# Side-chain swaps in a minibinder against a ubiquitin-like domain

Target, a ubiquitin-like domain-containing protein from Bilateria (possibly a single domain of it): MEYYEYPDYIDIMELYVETLTGTIFELHVSPFETVISVKAKIQRVEGIPIGQQHLIYRSMELEDEYCLQDYGIPPGASLKLVLAMRGGL

Starting minibinder, 90 residues: SEEEYERRYREFLEAAVAEIEEALRRKGLFSEEEIERLARDFEDFLEEILEYAFKRVKGMSEEEQDAKIERFIRSLIMSYIMEAAREALQ

Predicted structure:
């Protein structure tokens, strides 16, 4: 029987991230994934340091501790990525 | 202290590697050689960002810090396993 910590199958949703320069890239994420995990994935794929990332959905900046589902972010949503020149905490 | 921080950092890192190996093994999609490779890759990835995770919880009680860092690590493991499984099934 599978472990309850890591469900066997979780729906993967597409998420689009738009930078200020107009570049758009696609991520595959879980709705239960934390925002910090999404930022870590962006660092892995795009090389942007996690401490410089600010993700914005509609007009809300996403906080590291919450998951995507907490913000009601649906499959195919577009997030804006804004870069800070100093690492944020 | 700096010594205490480094000890806790290593403990979390080692626990995370053991946990992802176990989780990858239970997926049934990977050989033992692939599990070792994936776990080492995950370890390198986690080393790039774990310091940031500790900064996010600075000032909290040790119990709160542990709970939040563990939750963060498990989210990363879930994300990593999901990507690895998706690629294996392509």
């Amino acid at each position: 029987m599978e472990y309850y910590e890591y469900p066997d199958y979780i729906d993967i949703m597409e998420l689009y991230v738009e930078t200020l320069t107009g570049t758009i890239f696609e991520l595959h994420v879980s709705p239960f994934e934390t925002v910090i995990s999404v930022k870590a994935k962006i660092q892995r794929v795009e090389g942007i340091p996690i401490g410089q990332q600010h993700l914005i959905y509609r007009s809300m900046e996403l906080e590291d501790e919450y998951c995507l589902q907490d913000y009601g972010i649906p499959p195919g949503a577009s997030l804006k990525l804004v870069l800070a020149m100093r690492g944020g905490l | 202290s700096e010594e205490e921080y480094e000890r806790r950092y290593r403990e979390f890192l080692e626990a995370a590697v053991a946990e992802i190996e176990e989780a990858l093994r239970r997926k049934g999609l990977f050989s033992e050689e692939e599990i070792e490779r994936l776990a080492r890759d995950f370890e390198d990835f986690l080393e790039e960002i774990l310091e940031y995770a500790f900064k996010r919880v600075k000032g909290m009680s040790e119990e709160e810090q542990d709970a939040k860092i563990e939750r963060f690590i498990r989210s990363l493991i879930m994300s990593y396993i999901m990507e690895a499984a998706r690629e294996a099934l392509q």

The site spanned the target's tyrosine-rich N-terminal loop, the segment from H28 to T34, the helical face from I36 to R44, and the nearby I50, G51, D64 and E65. Binder helix 1 lay against the N-terminal loop, helix 2 covered target A40, I50 and D64, and helix 3 ran across the middle of the site.

All structures and outcomes here came from computation, and none was measured in the laboratory. Each design was made from, and compared with, the current lead, which was initially the starting sequence.

## The end of helix 3 and the helix 1 flank

The first swap, E83D in helix 3, gave a better predicted binder and became the current lead. The glutamate had only grazed target H28, whereas the aspartate formed a salt bridge with target K41. The shorter side chain probably held the same negative charge in a more useful place.

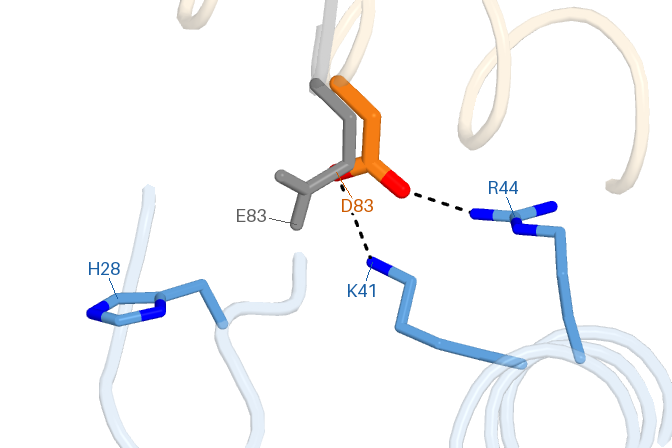
E83D with target H28, K41 and R44; in all close-ups the old side chain is gray, the new one orange and the target's residues blue. Each close-up shows one of several predicted models, with close polar atoms joined by dashes; some don't hold up in repeat predictions, and the text doesn't count them.

Combining E19A in helix 1 with R86K in helix 3 produced a poorer predicted binder, which was set aside. E19 had touched target M1 and Y6 and hydrogen-bonded to the latter, while alanine met only target Y3. K86 kept the hydrogen bond to target H28 but lacked the arginine's packing against that ring. Either loss could have been responsible.

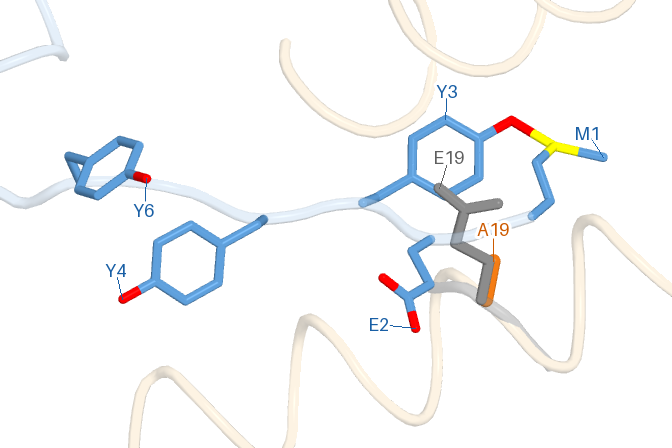
E19A with target M1, E2, Y3, Y4 and Y6.

M82R, in helix 3, left predicted binding about the same, and the lead was retained. Arginine stayed against target I12 and exchanged the methionine's contact with target S30 for a salt bridge to E33. Nearby, hydrogen bonds from binder S75 to the target T34 backbone and from binder S79 to target K41 disappeared, perhaps offsetting the new charge pair.

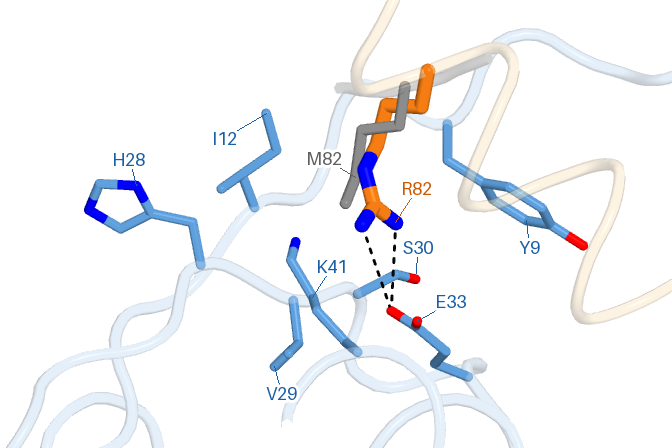
M82R with target Y9, I12, H28, V29, S30, E33 and K41.

With F12N in helix 1, the design was a better predicted binder and took over as the current lead. Neither the phenylalanine nor the small, polar asparagine made lasting contact with the target, so the contacts did not explain the gain.

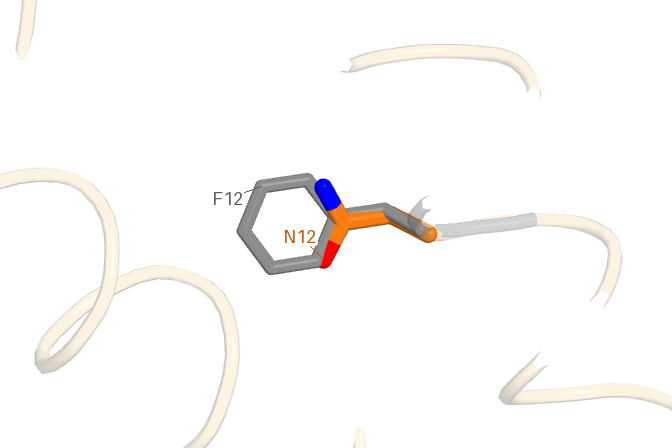
F12N, with no target residue near enough to be drawn.

## The target's helical face and the patch around I12

Pairing I49N in helix 2 with L76H in helix 3 made a far poorer predicted binder, and both swaps were dropped. In the lead, I49 had rested against target A40 and I50, and L76 against target S37. The new design could not be placed reliably on the target. Polar groups may have been costly to bury here, although the two swaps could not be separated.

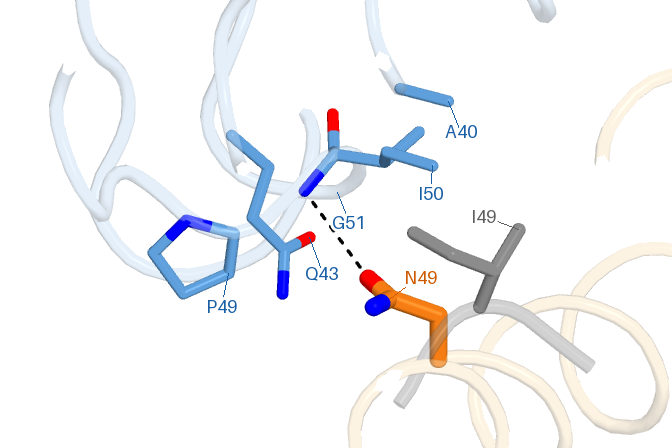
I49N with target A40, Q43, P49, I50 and G51.

L76Y alone was a poorer predicted binder and was also discarded. The tyrosine lay against target A40 instead of S37, and binder I49 lost its contacts with target A40 and I50. The larger ring appeared to crowd its neighbor out of that hydrophobic patch.

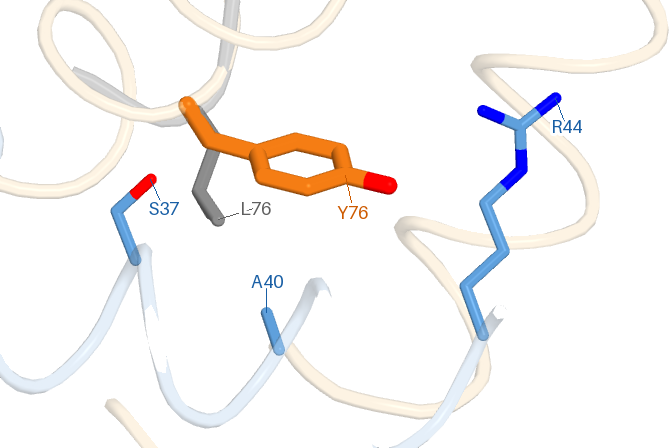
L76Y with target S37, A40 and R44.

A design carrying M60A, M82F and D83E was a poorer predicted binder, so the lead stood. Binder position 60, in a loop, had no persistent target contact with either side chain. F82 left the methionine's place on target I12, V29 and S30 for P7, Y9 and I10. D83 had by now been forming salt bridges with target K41 and R44, but E83 merely brushed K41. That loss was a plausible cause, though this design did not isolate it.

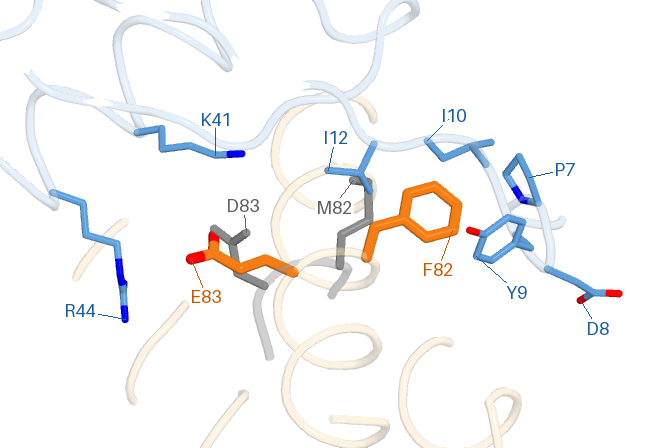
M82F and D83E with target P7, D8, Y9, I10, I12, K41 and R44.

Predicted binding was essentially unchanged by F45H in helix 2 together with M82Y, and neither was kept. Histidine lay against target A40 and R44 just as phenylalanine had. Y82 retained target I12 but gave up V29 and S30, while binder R56 gained contact with target D64. Both positions seemed to tolerate a polar ring, unless opposing effects canceled.

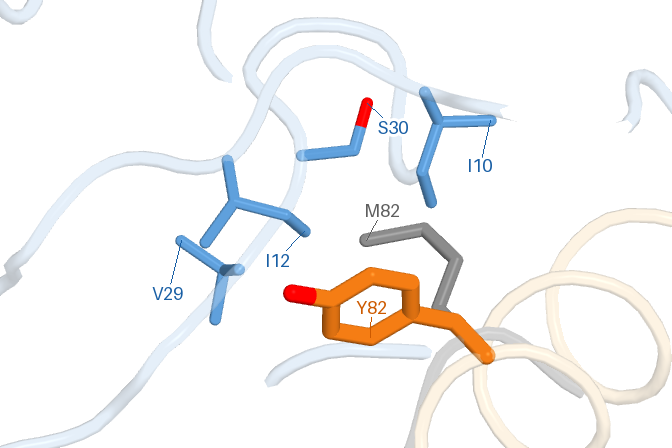
M82Y with target I10, I12, V29 and S30.

## Around target T34, I50 and K41

The single swap S75N, in helix 3, yielded a far poorer predicted binder and was rejected. The serine had nestled against target T34, hydrogen-bonding to its side chain and backbone, with a further backbone-mediated bond to target S37. With asparagine, no dependable arrangement of the complex emerged. Since asparagine can also form hydrogen bonds, its extra bulk was the likelier problem.

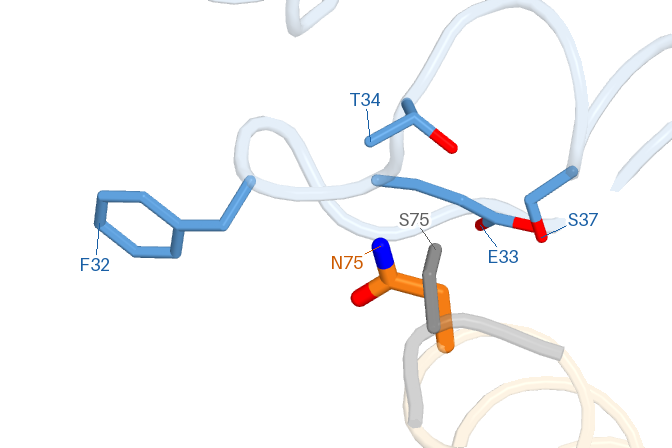
S75N with target F32, E33, T34 and S37.

R26M, Y52Q and R86Q, one in each helix, together gave a far poorer predicted binder that was not pursued. R26 had hydrogen-bonded to target Y3 and lain against it, and R86 had contacted target I12 and H28. Y52 had spread its ring across target I36, I50, G51 and D64 while hydrogen-bonding to D64. The variant's position on the target was too uncertain to interpret. Glutamine would struggle to replace so broad a ring, but any of the swaps could have contributed.

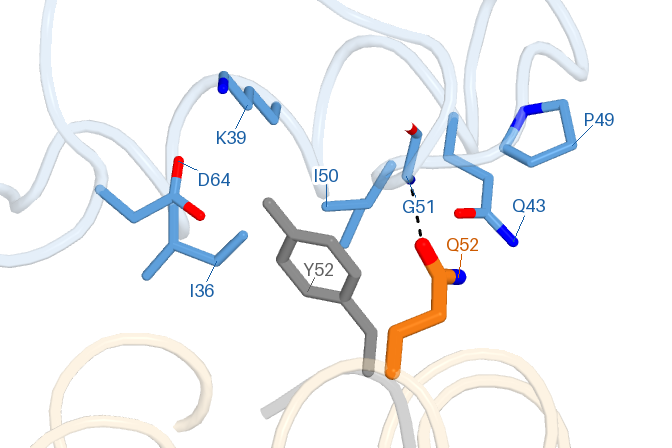
Y52Q with target I36, K39, Q43, P49, I50, G51 and D64.

The design with I49L and S75Y was a far poorer predicted binder, leaving the lead in place. It offered no trustworthy model of the complex. Leucine preserved the hydrophobic character that I49 had presented to target A40 and I50, whereas tyrosine put a large ring in the serine's close fit against target T34. Given the asparagine result, S75Y was the stronger suspect, and the effect of I49L remained unknown.

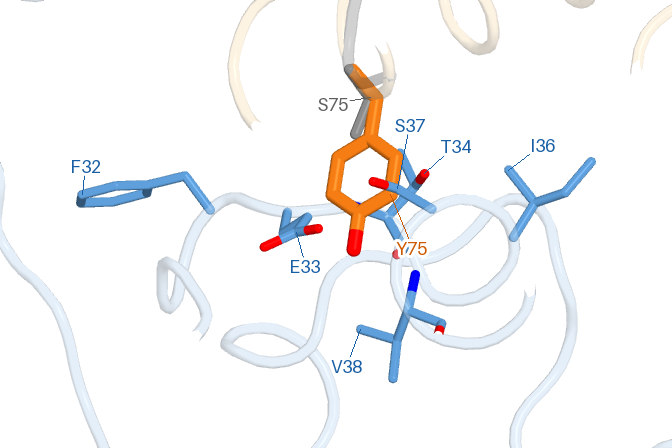
S75Y, with the variant overlaid on the earlier design's pose, beside target F32, E33, T34, I36, S37 and V38.

On its own, D83E made a poorer predicted binder, and aspartate stayed. The salt bridges to target K41 and R44 gave way to a glancing contact with R44. This mirrored the first design and suggested that side-chain length mattered here as well as charge.

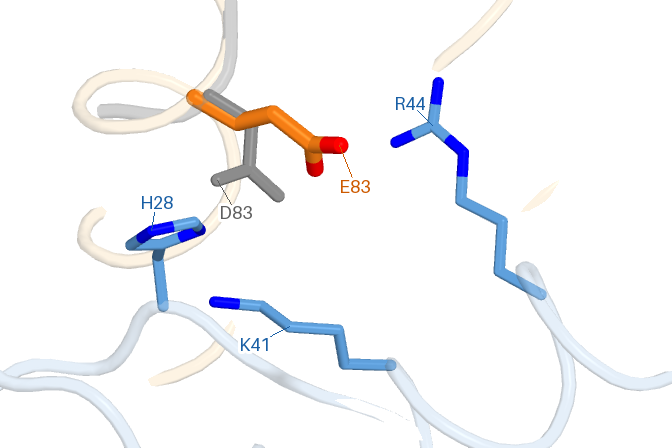
D83E with target H28, K41 and R44.

I49E resulted in a far poorer predicted binder and was not carried forward. The glutamate left target A40, lay against P49 and I50, and hydrogen-bonded to the I50 backbone. The binder settled in a different position, with its Y52 losing target I36 and D64, and new contacts elsewhere did not compensate. A carboxylate was probably ill suited to the nonpolar patch that isoleucine had covered.

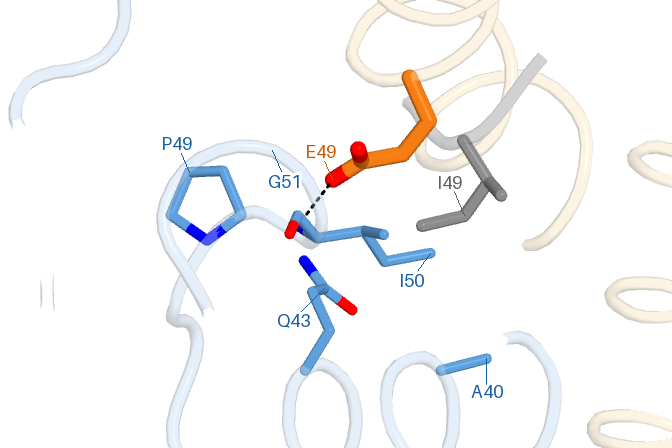
I49E with target A40, Q43, P49, I50 and G51.

## The rim of the site and the target's N-terminal loop

F45S in helix 2 and M78A in helix 3 jointly gave a better predicted binder, which became the current lead. S45 gave up the ring's contacts with target A40 and R44 and only skimmed Q43. A78 kept target Y6 but no longer reached S30 or E33. Binder F72 gained target D64 and binder M82 gained target Y9, but binder S75 and S79 lost some hydrogen bonds, and binder R56 approached the similarly charged target K39. Less bulk may have let the helices settle differently, though the contacts did not clearly explain the gain and neither swap was tested alone.

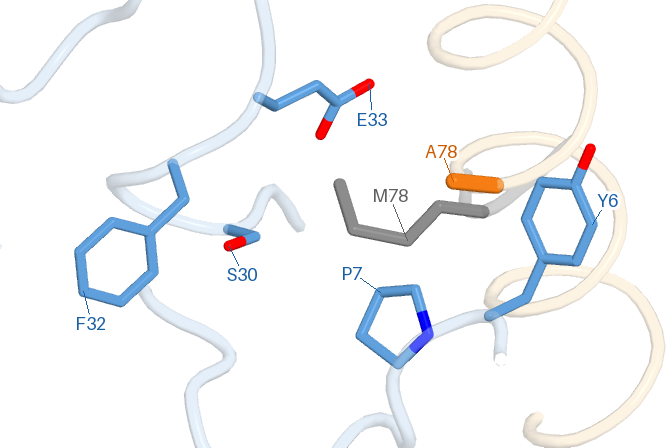
M78A with target Y6, P7, S30, F32 and E33.

A23Q in helix 1, with F72Y and M82Q in helix 3, made no appreciable difference to predicted binding, so the lead was kept. Each new side chain retained its predecessor's target partners: Y6 for Q23; I36, D64 and E65 for Y72; and Y9 and I12 for Q82. Binder S79 gained a hydrogen bond to target S37 and binder R56 moved clear of target K39, without evident benefit.

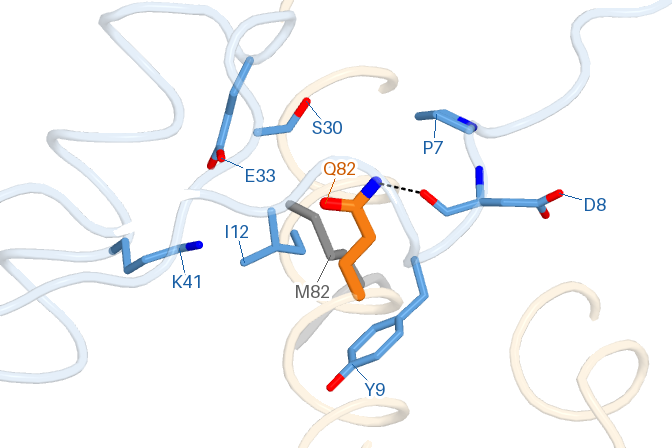
M82Q with target P7, D8, Y9, I12, S30, E33 and K41.

A better predicted binder, and a new lead, came from combining E19G, F72Y and Y80F. Glycine gave up E19's hydrogen bond and packing with target Y6 and lay only loosely near Y3 and Y4. Y72 kept target I36 and E65 but not D64, and F80 in helix 3 rested on target R44 as the tyrosine had.

The larger change was along helix 1. Binder N12 now hydrogen-bonded to target Y3, and binder A15 and E22 met target Y3 and Y4, respectively. Binder R26 lost its packing with target Y3, binder K27 lost a salt bridge to target D8, and the R56 approach to target K39 was again relieved. Removing the side chain at position 19 may have made room for the target's loop, but no swap could be credited individually, and alanine there had been part of a poorer design.

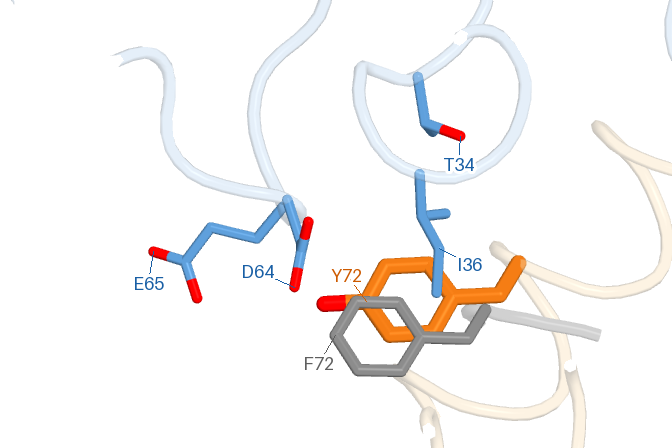
F72Y with target T34, I36, D64 and E65.

## The overall interface

That last design was the best overall, a far better predicted binder than the start, and its interface was modelled with confidence. It carried F12N, E19G, F45S, F72Y, M78A, Y80F and E83D.

Final sequence: SEEEYERRYRENLEAAVAGIEEALRRKGLFSEEEIERLARDFEDSLEEILEYAFKRVKGMSEEEQDAKIERYIRSLIASFIMDAAREALQ

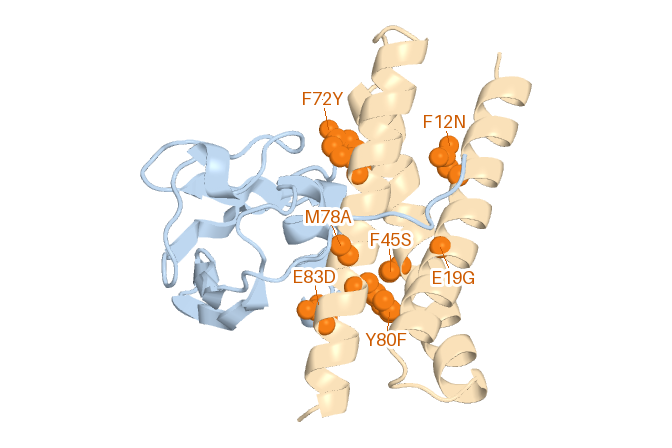
The whole final complex, with the target pale blue, the binder pale orange and side chains that differ from the start shown as orange spheres.

For this target, the predictions favored a small serine at binder position 75 against target T34, a hydrophobic isoleucine at 49 over target A40 and I50, and a short acidic aspartate at 83 beside target K41 and R44. Leucine was preferred to tyrosine at 76, next to target S37. Binder Y52, spanning target I36, I50, G51 and D64, also looked worth keeping, although it was never changed alone.

Binder position 82, near target I12, appeared to accept varied side chains. Small residues at 45 and 78 were favored as a pair, and glycine at 19 accompanied broader contact between helix 1 and the target's N-terminal tyrosines, though only in combination with other swaps. The predictions argued against extra bulk at 75 or 76, a negative charge at 49, and the longer glutamate at 83.